Engineer: The target is a bacterial nuclear transport factor 2 family protein: MNHFIQLLEEELLSADVRQSREKMDQFLSADFFEFGSSGKTYDKKSVLENLRQLELKNSQIADFTIVVEEESLVICSYRLLLNSFPHSFRSSVWCNNNDEWQMRFHQASKID

The starting nanobody, numbered sequentially along its chain, is: EVQLVESGGGLVQAGGSLRLSCVASGISGNLINMAWYRQPPGNERDWVATIVFSRIEYADSVKGRFTVSRDNAKNTLYLQMNSLEPEDTATYYCWDFNRNIWGQGTLVTVSS

Analyst: All structures and binding effects here are computed predictions, and none is a measurement.

Engineer: Is the Phe53→Gly variant predicted to hold onto the target as well as the starting design?

Analyst: No, it is predicted to hold on less well. Phe53, in the binder's CDR2 loop, rests against the target's helical residues Glu11, Gln26 and Phe27. With glycine, no reliable pose emerges, perhaps because having no side chain leaves the loop too flexible. The starting design remains the reference.

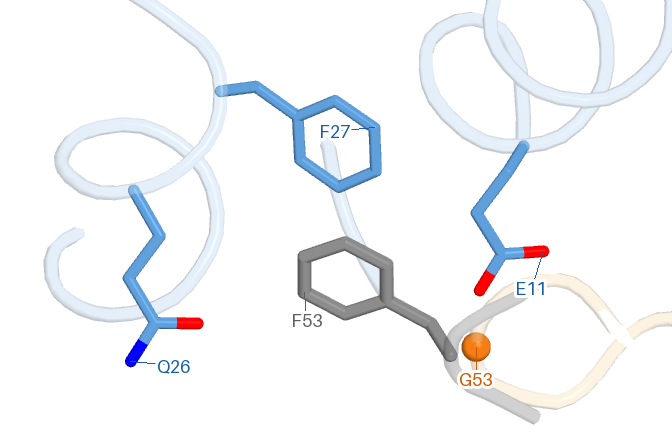
Phe53→Gly near target Glu11, Gln26 and Phe27, with the old side chain gray, the new one orange and target residues blue. The close-ups each come from a single predicted structure, whose polar contacts are dashed; a bond that most other predictions lack is treated as absent in the text.

Engineer: How would you classify the effect of Phe97→Tyr on predicted binding?

Analyst: Greatly increased, and this variant becomes the reference. Both rings, in CDR3, lie against target Phe4, while the backbone hydrogen-bonds to target Trp101. Elsewhere, binder Glu57 gains packing against target Asn2, and binder Asn98 shifts a hydrogen bond from the backbone of target Trp101 to that of Asp99. The added hydroxyl has no evident partner, so the contacts don't readily explain so large a gain.

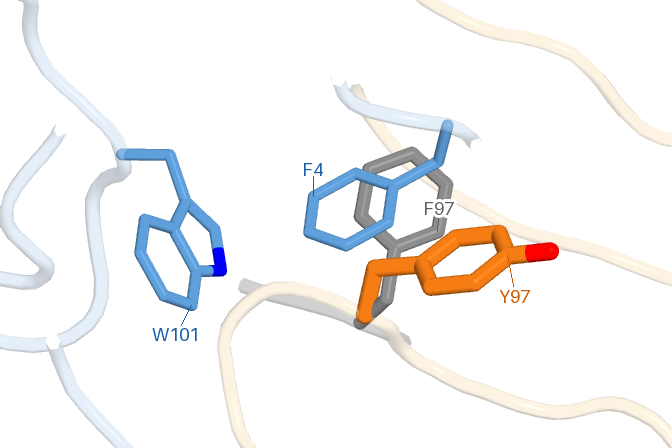
Phe97→Tyr with target Phe4 and Trp101.

Engineer: Compared with that reference, does Tyr97→Trp improve predicted binding?

Analyst: No, predicted binding declines, so tyrosine stays. Tryptophan keeps both the contact with target Phe4 and the backbone bond to Trp101. Its larger ring system may fit less comfortably, though the contacts don't show why.

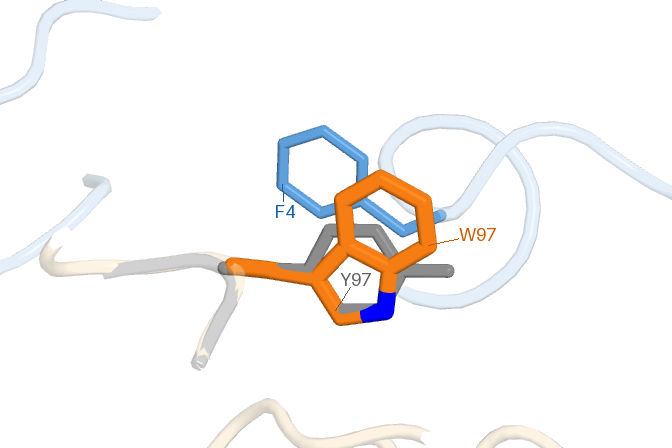
Tyr97→Trp beside target Phe4.

Engineer: Suppose someone swaps in Asn98→Gly. Is that an upgrade for binding?

Analyst: No, a predicted downgrade. In CDR3, Asn98 leans on the target's loop residue Asp99 and hydrogen-bonds to its backbone. Glycine gives up both, keeping only the main-chain bond to target Asn96. The asparagine side chain probably helps fasten this loop, and it stays.

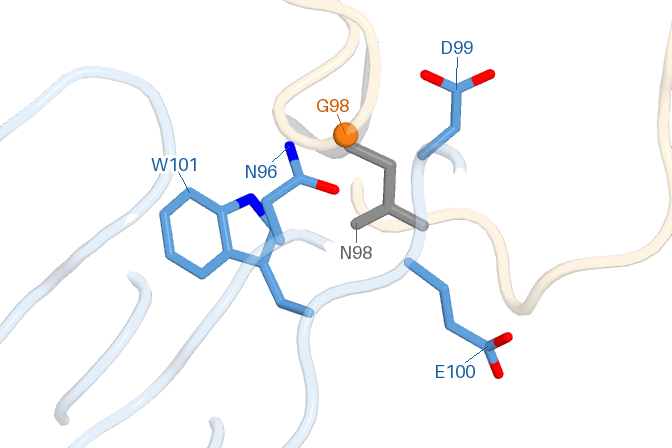
Asn98→Gly with target Asn96, Asp99, Glu100 and Trp101.

Engineer: Does the Phe53→Ser variant still hold on as well?

Analyst: Yes, about as well in the prediction, leaving the reference unchanged. Here the phenylalanine touches target Leu8, Glu11, Gln26 and Phe27. Serine reaches only Glu11, but also hydrogen-bonds to it. Unlike glycine in the starting design, this small side chain is enough, so the ring appears dispensable.

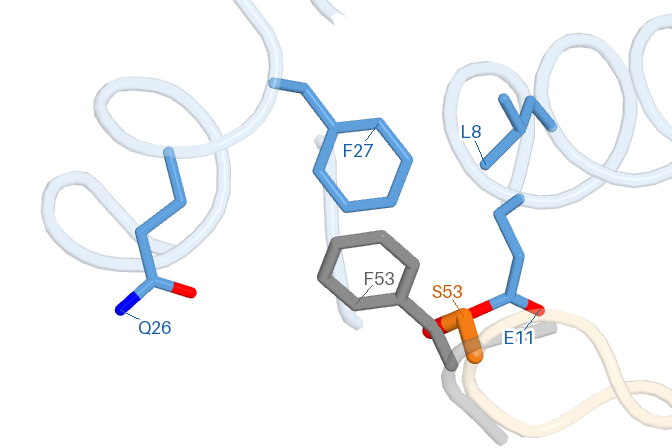
Phe53→Ser with target Leu8, Glu11, Gln26 and Phe27.

Engineer: Is predicted binding increased, decreased or unchanged by Asn98→Leu?

Analyst: Sharply decreased. The binder adopts a different pose, with leucine against target Leu8, Gln26 and Glu100 and its main chain bonded to that of Trp101. The links to target Asn96 and Asp99 disappear. Leucine is close to asparagine in size but has no amide, which suggests that polarity matters here. Asn98 is retained.

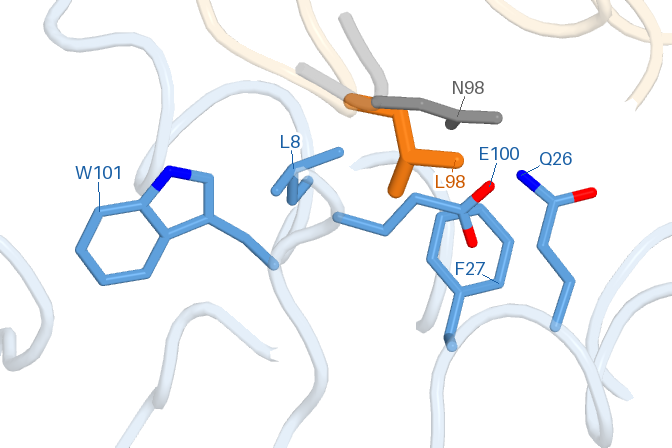
Asn98→Leu, with the old binder laid onto the new pose, near target Leu8, Gln26, Phe27, Glu100 and Trp101.

Engineer: Against the reference, does Val52→Gly bind better?

Analyst: No, predicted binding falls steeply, and no dependable pose is found. Val52 in CDR2 nestles against Phe4, Leu7 and Leu8, a hydrophobic patch on a target helix. Removing its branched side chain probably leaves a gap where water was excluded, so valine stays.

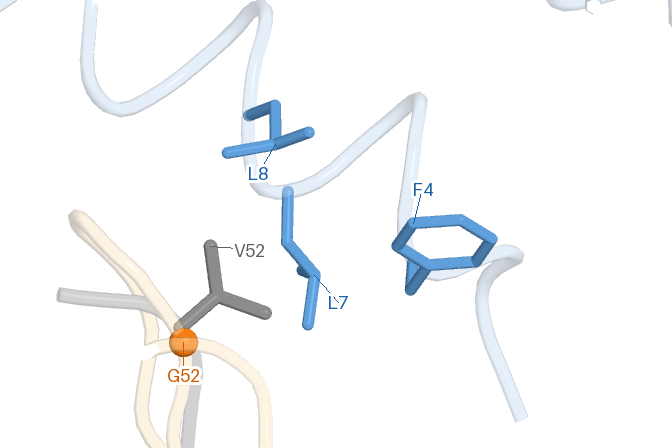
Val52→Gly, laid onto the reference pose, with target Phe4, Leu7 and Leu8.

Engineer: Would Tyr97→Asp be an upgrade?

Analyst: No, a large predicted downgrade, with the binder's placement uncertain. Aspartate replaces the ring lying on target Phe4 with a short, charged group. That probably suits a nonpolar partner poorly, especially with the target's acidic Asp99 and Glu100 in the stretch CDR3 contacts. The reference stands.

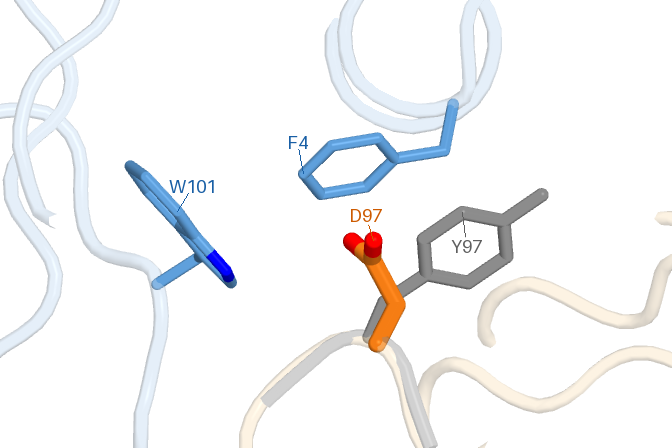
Tyr97→Asp, laid onto the reference pose, with target Phe4 and Trp101.

Engineer: Does the Arg55→Tyr variant keep the same grip on the target?

Analyst: No, its predicted grip is weaker, so arginine stays. Arg55 in CDR2 lies along target Glu10 and forms a salt bridge with it. Tyrosine instead rests on target Leu7 and Glu11. The likely cost is giving up a polar link to this acidic patch without making another.

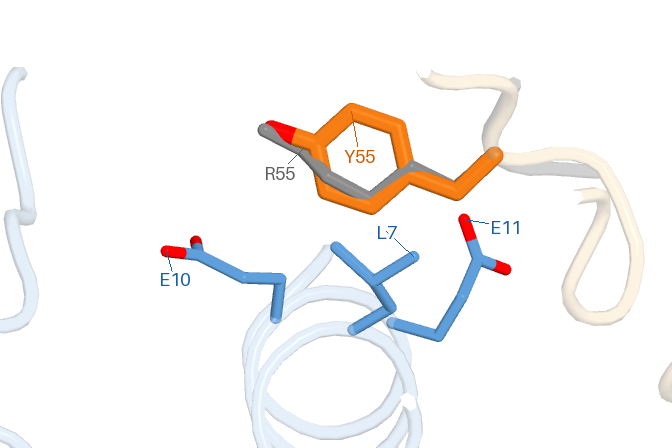
Arg55→Tyr with target Leu7, Glu10 and Glu11.

Engineer: How does Tyr97→Leu classify for predicted binding?

Analyst: Greatly decreased, and it is dropped. Leucine still meets target Phe4 and keeps the backbone bond to Trp101, but binder Asn98 loses its bond to the backbone of target Asp99. Hydrophobicity alone seems insufficient, and tyrosine's flat shape may help position the loop.

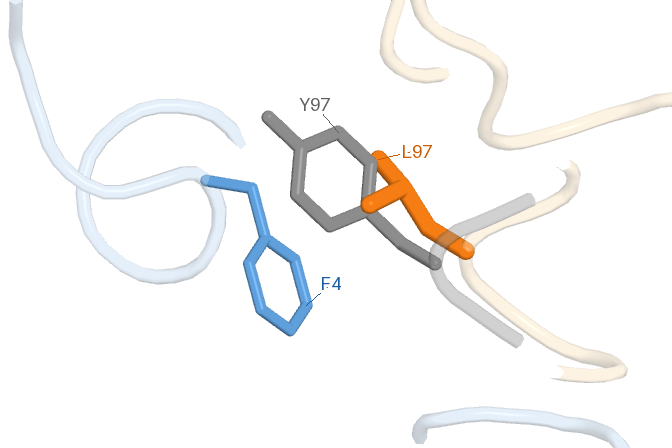
Tyr97→Leu beside target Phe4.

Engineer: Does Glu57→Trp improve on the reference?

Analyst: No, predicted binding declines severely. Glu57 in CDR2 hydrogen-bonds to target Asn2 and touches both it and Leu7, whereas tryptophan keeps only Leu7. Binder Asn33 gains contact with target Phe4, but binder Phe53 and Ser54 lose their links to Glu11, and Arg55 stops packing against Glu10. The bulky ring may unsettle the whole loop, so glutamate stays.

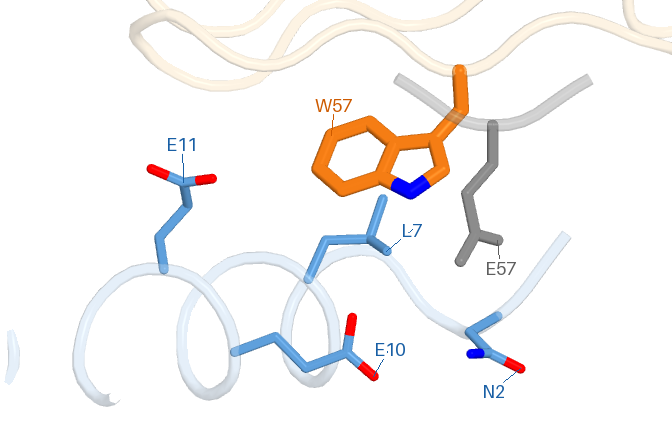
Glu57→Trp with target Asn2, Leu7, Glu10 and Glu11.

Engineer: Suppose Phe53→Pro goes in. Is that an upgrade?

Analyst: No, more of a wash in the prediction, and the reference holds. Of the ring's target partners, proline keeps only Glu11. Meanwhile binder Ser54 adds a backbone hydrogen bond to Glu11, and binder Asn33 reaches target Phe4. These gains, or proline's rigidity, may offset the lost packing.

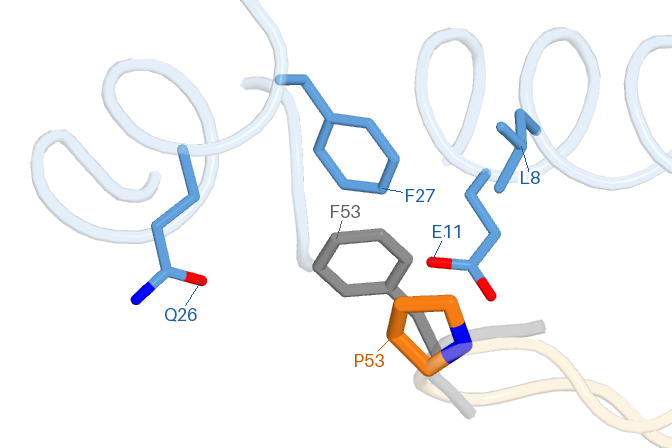
Phe53→Pro with target Leu8, Glu11, Gln26 and Phe27.

Engineer: Does the Arg55→Ser variant hold on as well as before?

Analyst: Yes, about as well by prediction, so it isn't carried forward. The salt bridge to target Glu10 goes, but serine sits against Glu11 and hydrogen-bonds to it through both side chain and backbone. Taken with the tyrosine variant, this suggests that a polar link to either glutamate can serve, even without positive charge.

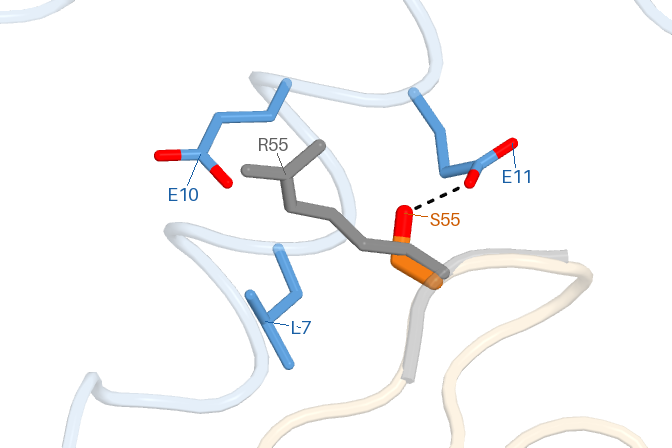
Arg55→Ser with target Leu7, Glu10 and Glu11.

Engineer: Does Tyr97→Met raise predicted binding, lower it or leave it unchanged?

Analyst: It lowers it greatly. Methionine touches target Phe4, but the backbone bond to Trp101 is lost, and binder Glu57 lets go of target Asn2. A flexible chain seems a poor substitute for a ring here, and tyrosine stays.

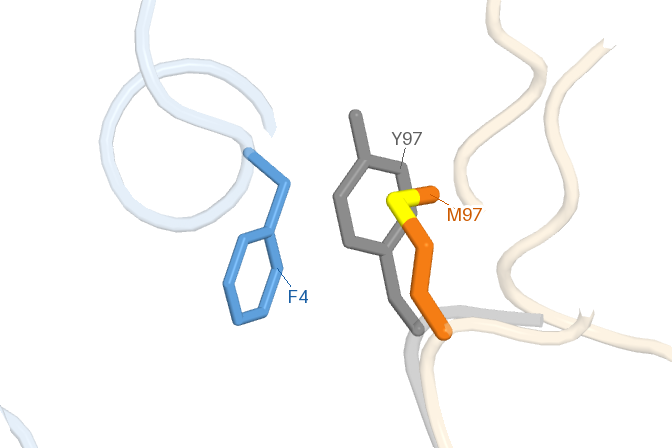
Tyr97→Met beside target Phe4.

Engineer: Compared with the reference, is binding improved by Phe53→Met?

Analyst: No, predicted binding is on a par, so phenylalanine remains. Methionine keeps target Glu11 and Phe27 while missing Leu8 and Gln26. As with serine and proline, reduced packing here seems to cost little.

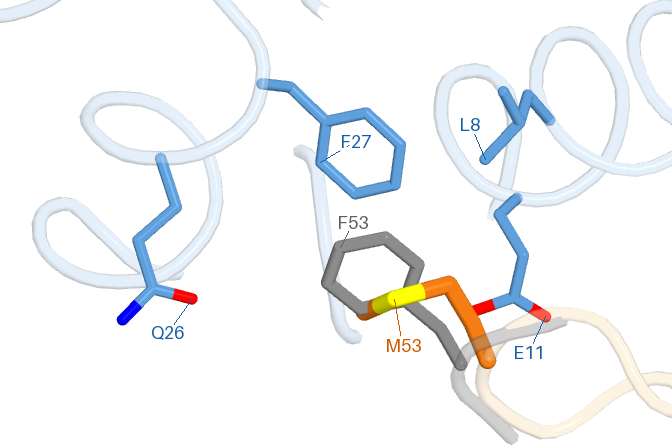
Phe53→Met with target Leu8, Glu11, Gln26 and Phe27.

Engineer: Would swapping in Ile32→Asn be an upgrade?

Analyst: Yes, a predicted upgrade, and it becomes the reference. Ile32 in CDR1 has no consistent contact with the target, while asparagine just grazes target Gln26. A polar side chain may suit this edge of the interface better, but such a faint contact hardly explains the gain.

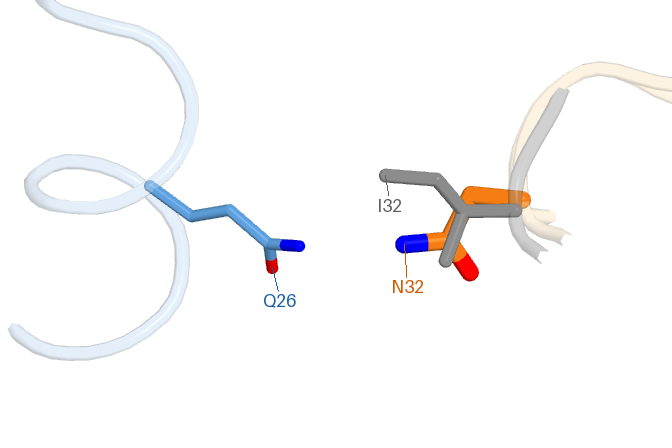
Ile32→Asn near target Gln26.

Engineer: Does the Arg99→Gln variant hold on as well as that reference?

Analyst: No, it is predicted to hold on less well, so arginine stays. Both side chains, in CDR3, rest on target Asp99, but glutamine lacks the positive charge that may complement it. Binder Asn98 also moves its hydrogen bond from the backbone of target Asp99 back to that of Trp101, as in the starting design.

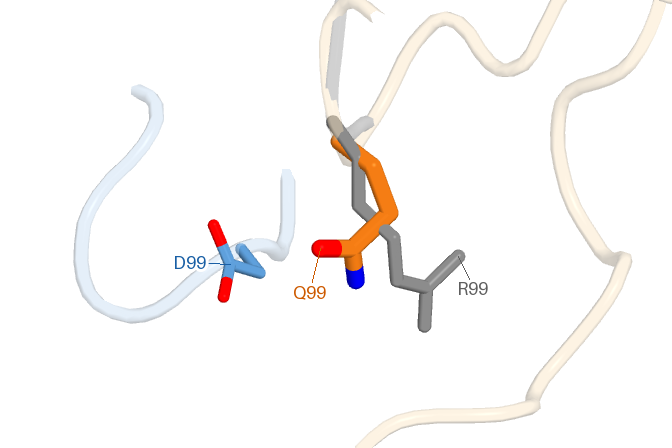
Arg99→Gln beside target Asp99.

Engineer: Which design comes out best overall?

Analyst: The one carrying Ile32→Asn + Phe97→Tyr. It is predicted to bind far better than the start, and its interface is modelled with confidence. Its sequence is: EVQLVESGGGLVQAGGSLRLSCVASGISGNLNNMAWYRQPPGNERDWVATIVFSRIEYADSVKGRFTVSRDNAKNTLYLQMNSLEPEDTATYYCWDYNRNIWGQGTLVTVSS

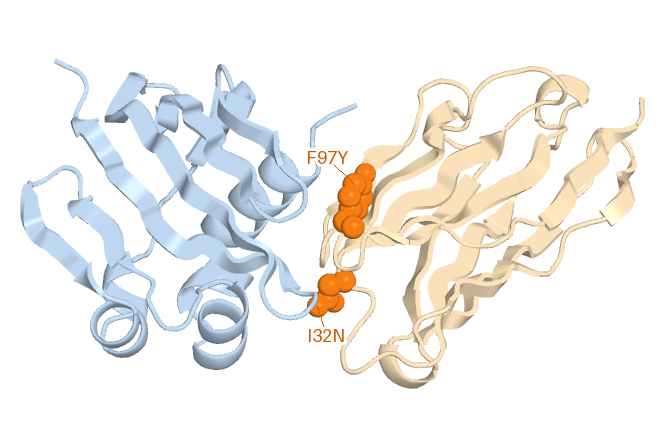
The whole final complex, with the target pale blue, the binder pale orange and the side chains that differ from the start as orange spheres.

Engineer: What does this target want from a binder?

Analyst: The predictions favor covering the target's Phe4, Leu7 and Leu8 with a hydrophobic side chain such as the binder's Val52, with Tyr97 against Phe4. Binder position 97 is demanding: tyrosine beats phenylalanine and tryptophan, while leucine, methionine and aspartate fall far behind it.

Around that patch, they favor polar partners. The binder's Glu57 bonds to target Asn2, Asn98 links to target Asn96 and Asp99, and Arg99 lies against Asp99. Binder Ser54 and either arginine or serine at 55 engage the target's Glu10–Glu11 patch. At the edge, asparagine is preferred to isoleucine at binder position 32, while 53 accepts phenylalanine, serine, proline or methionine.

The predictions argue against glycine at binder positions 52, 53 and 98, and against trading polar links for bulky or nonpolar side chains, as with tyrosine at 55, tryptophan at 57 or leucine at 98.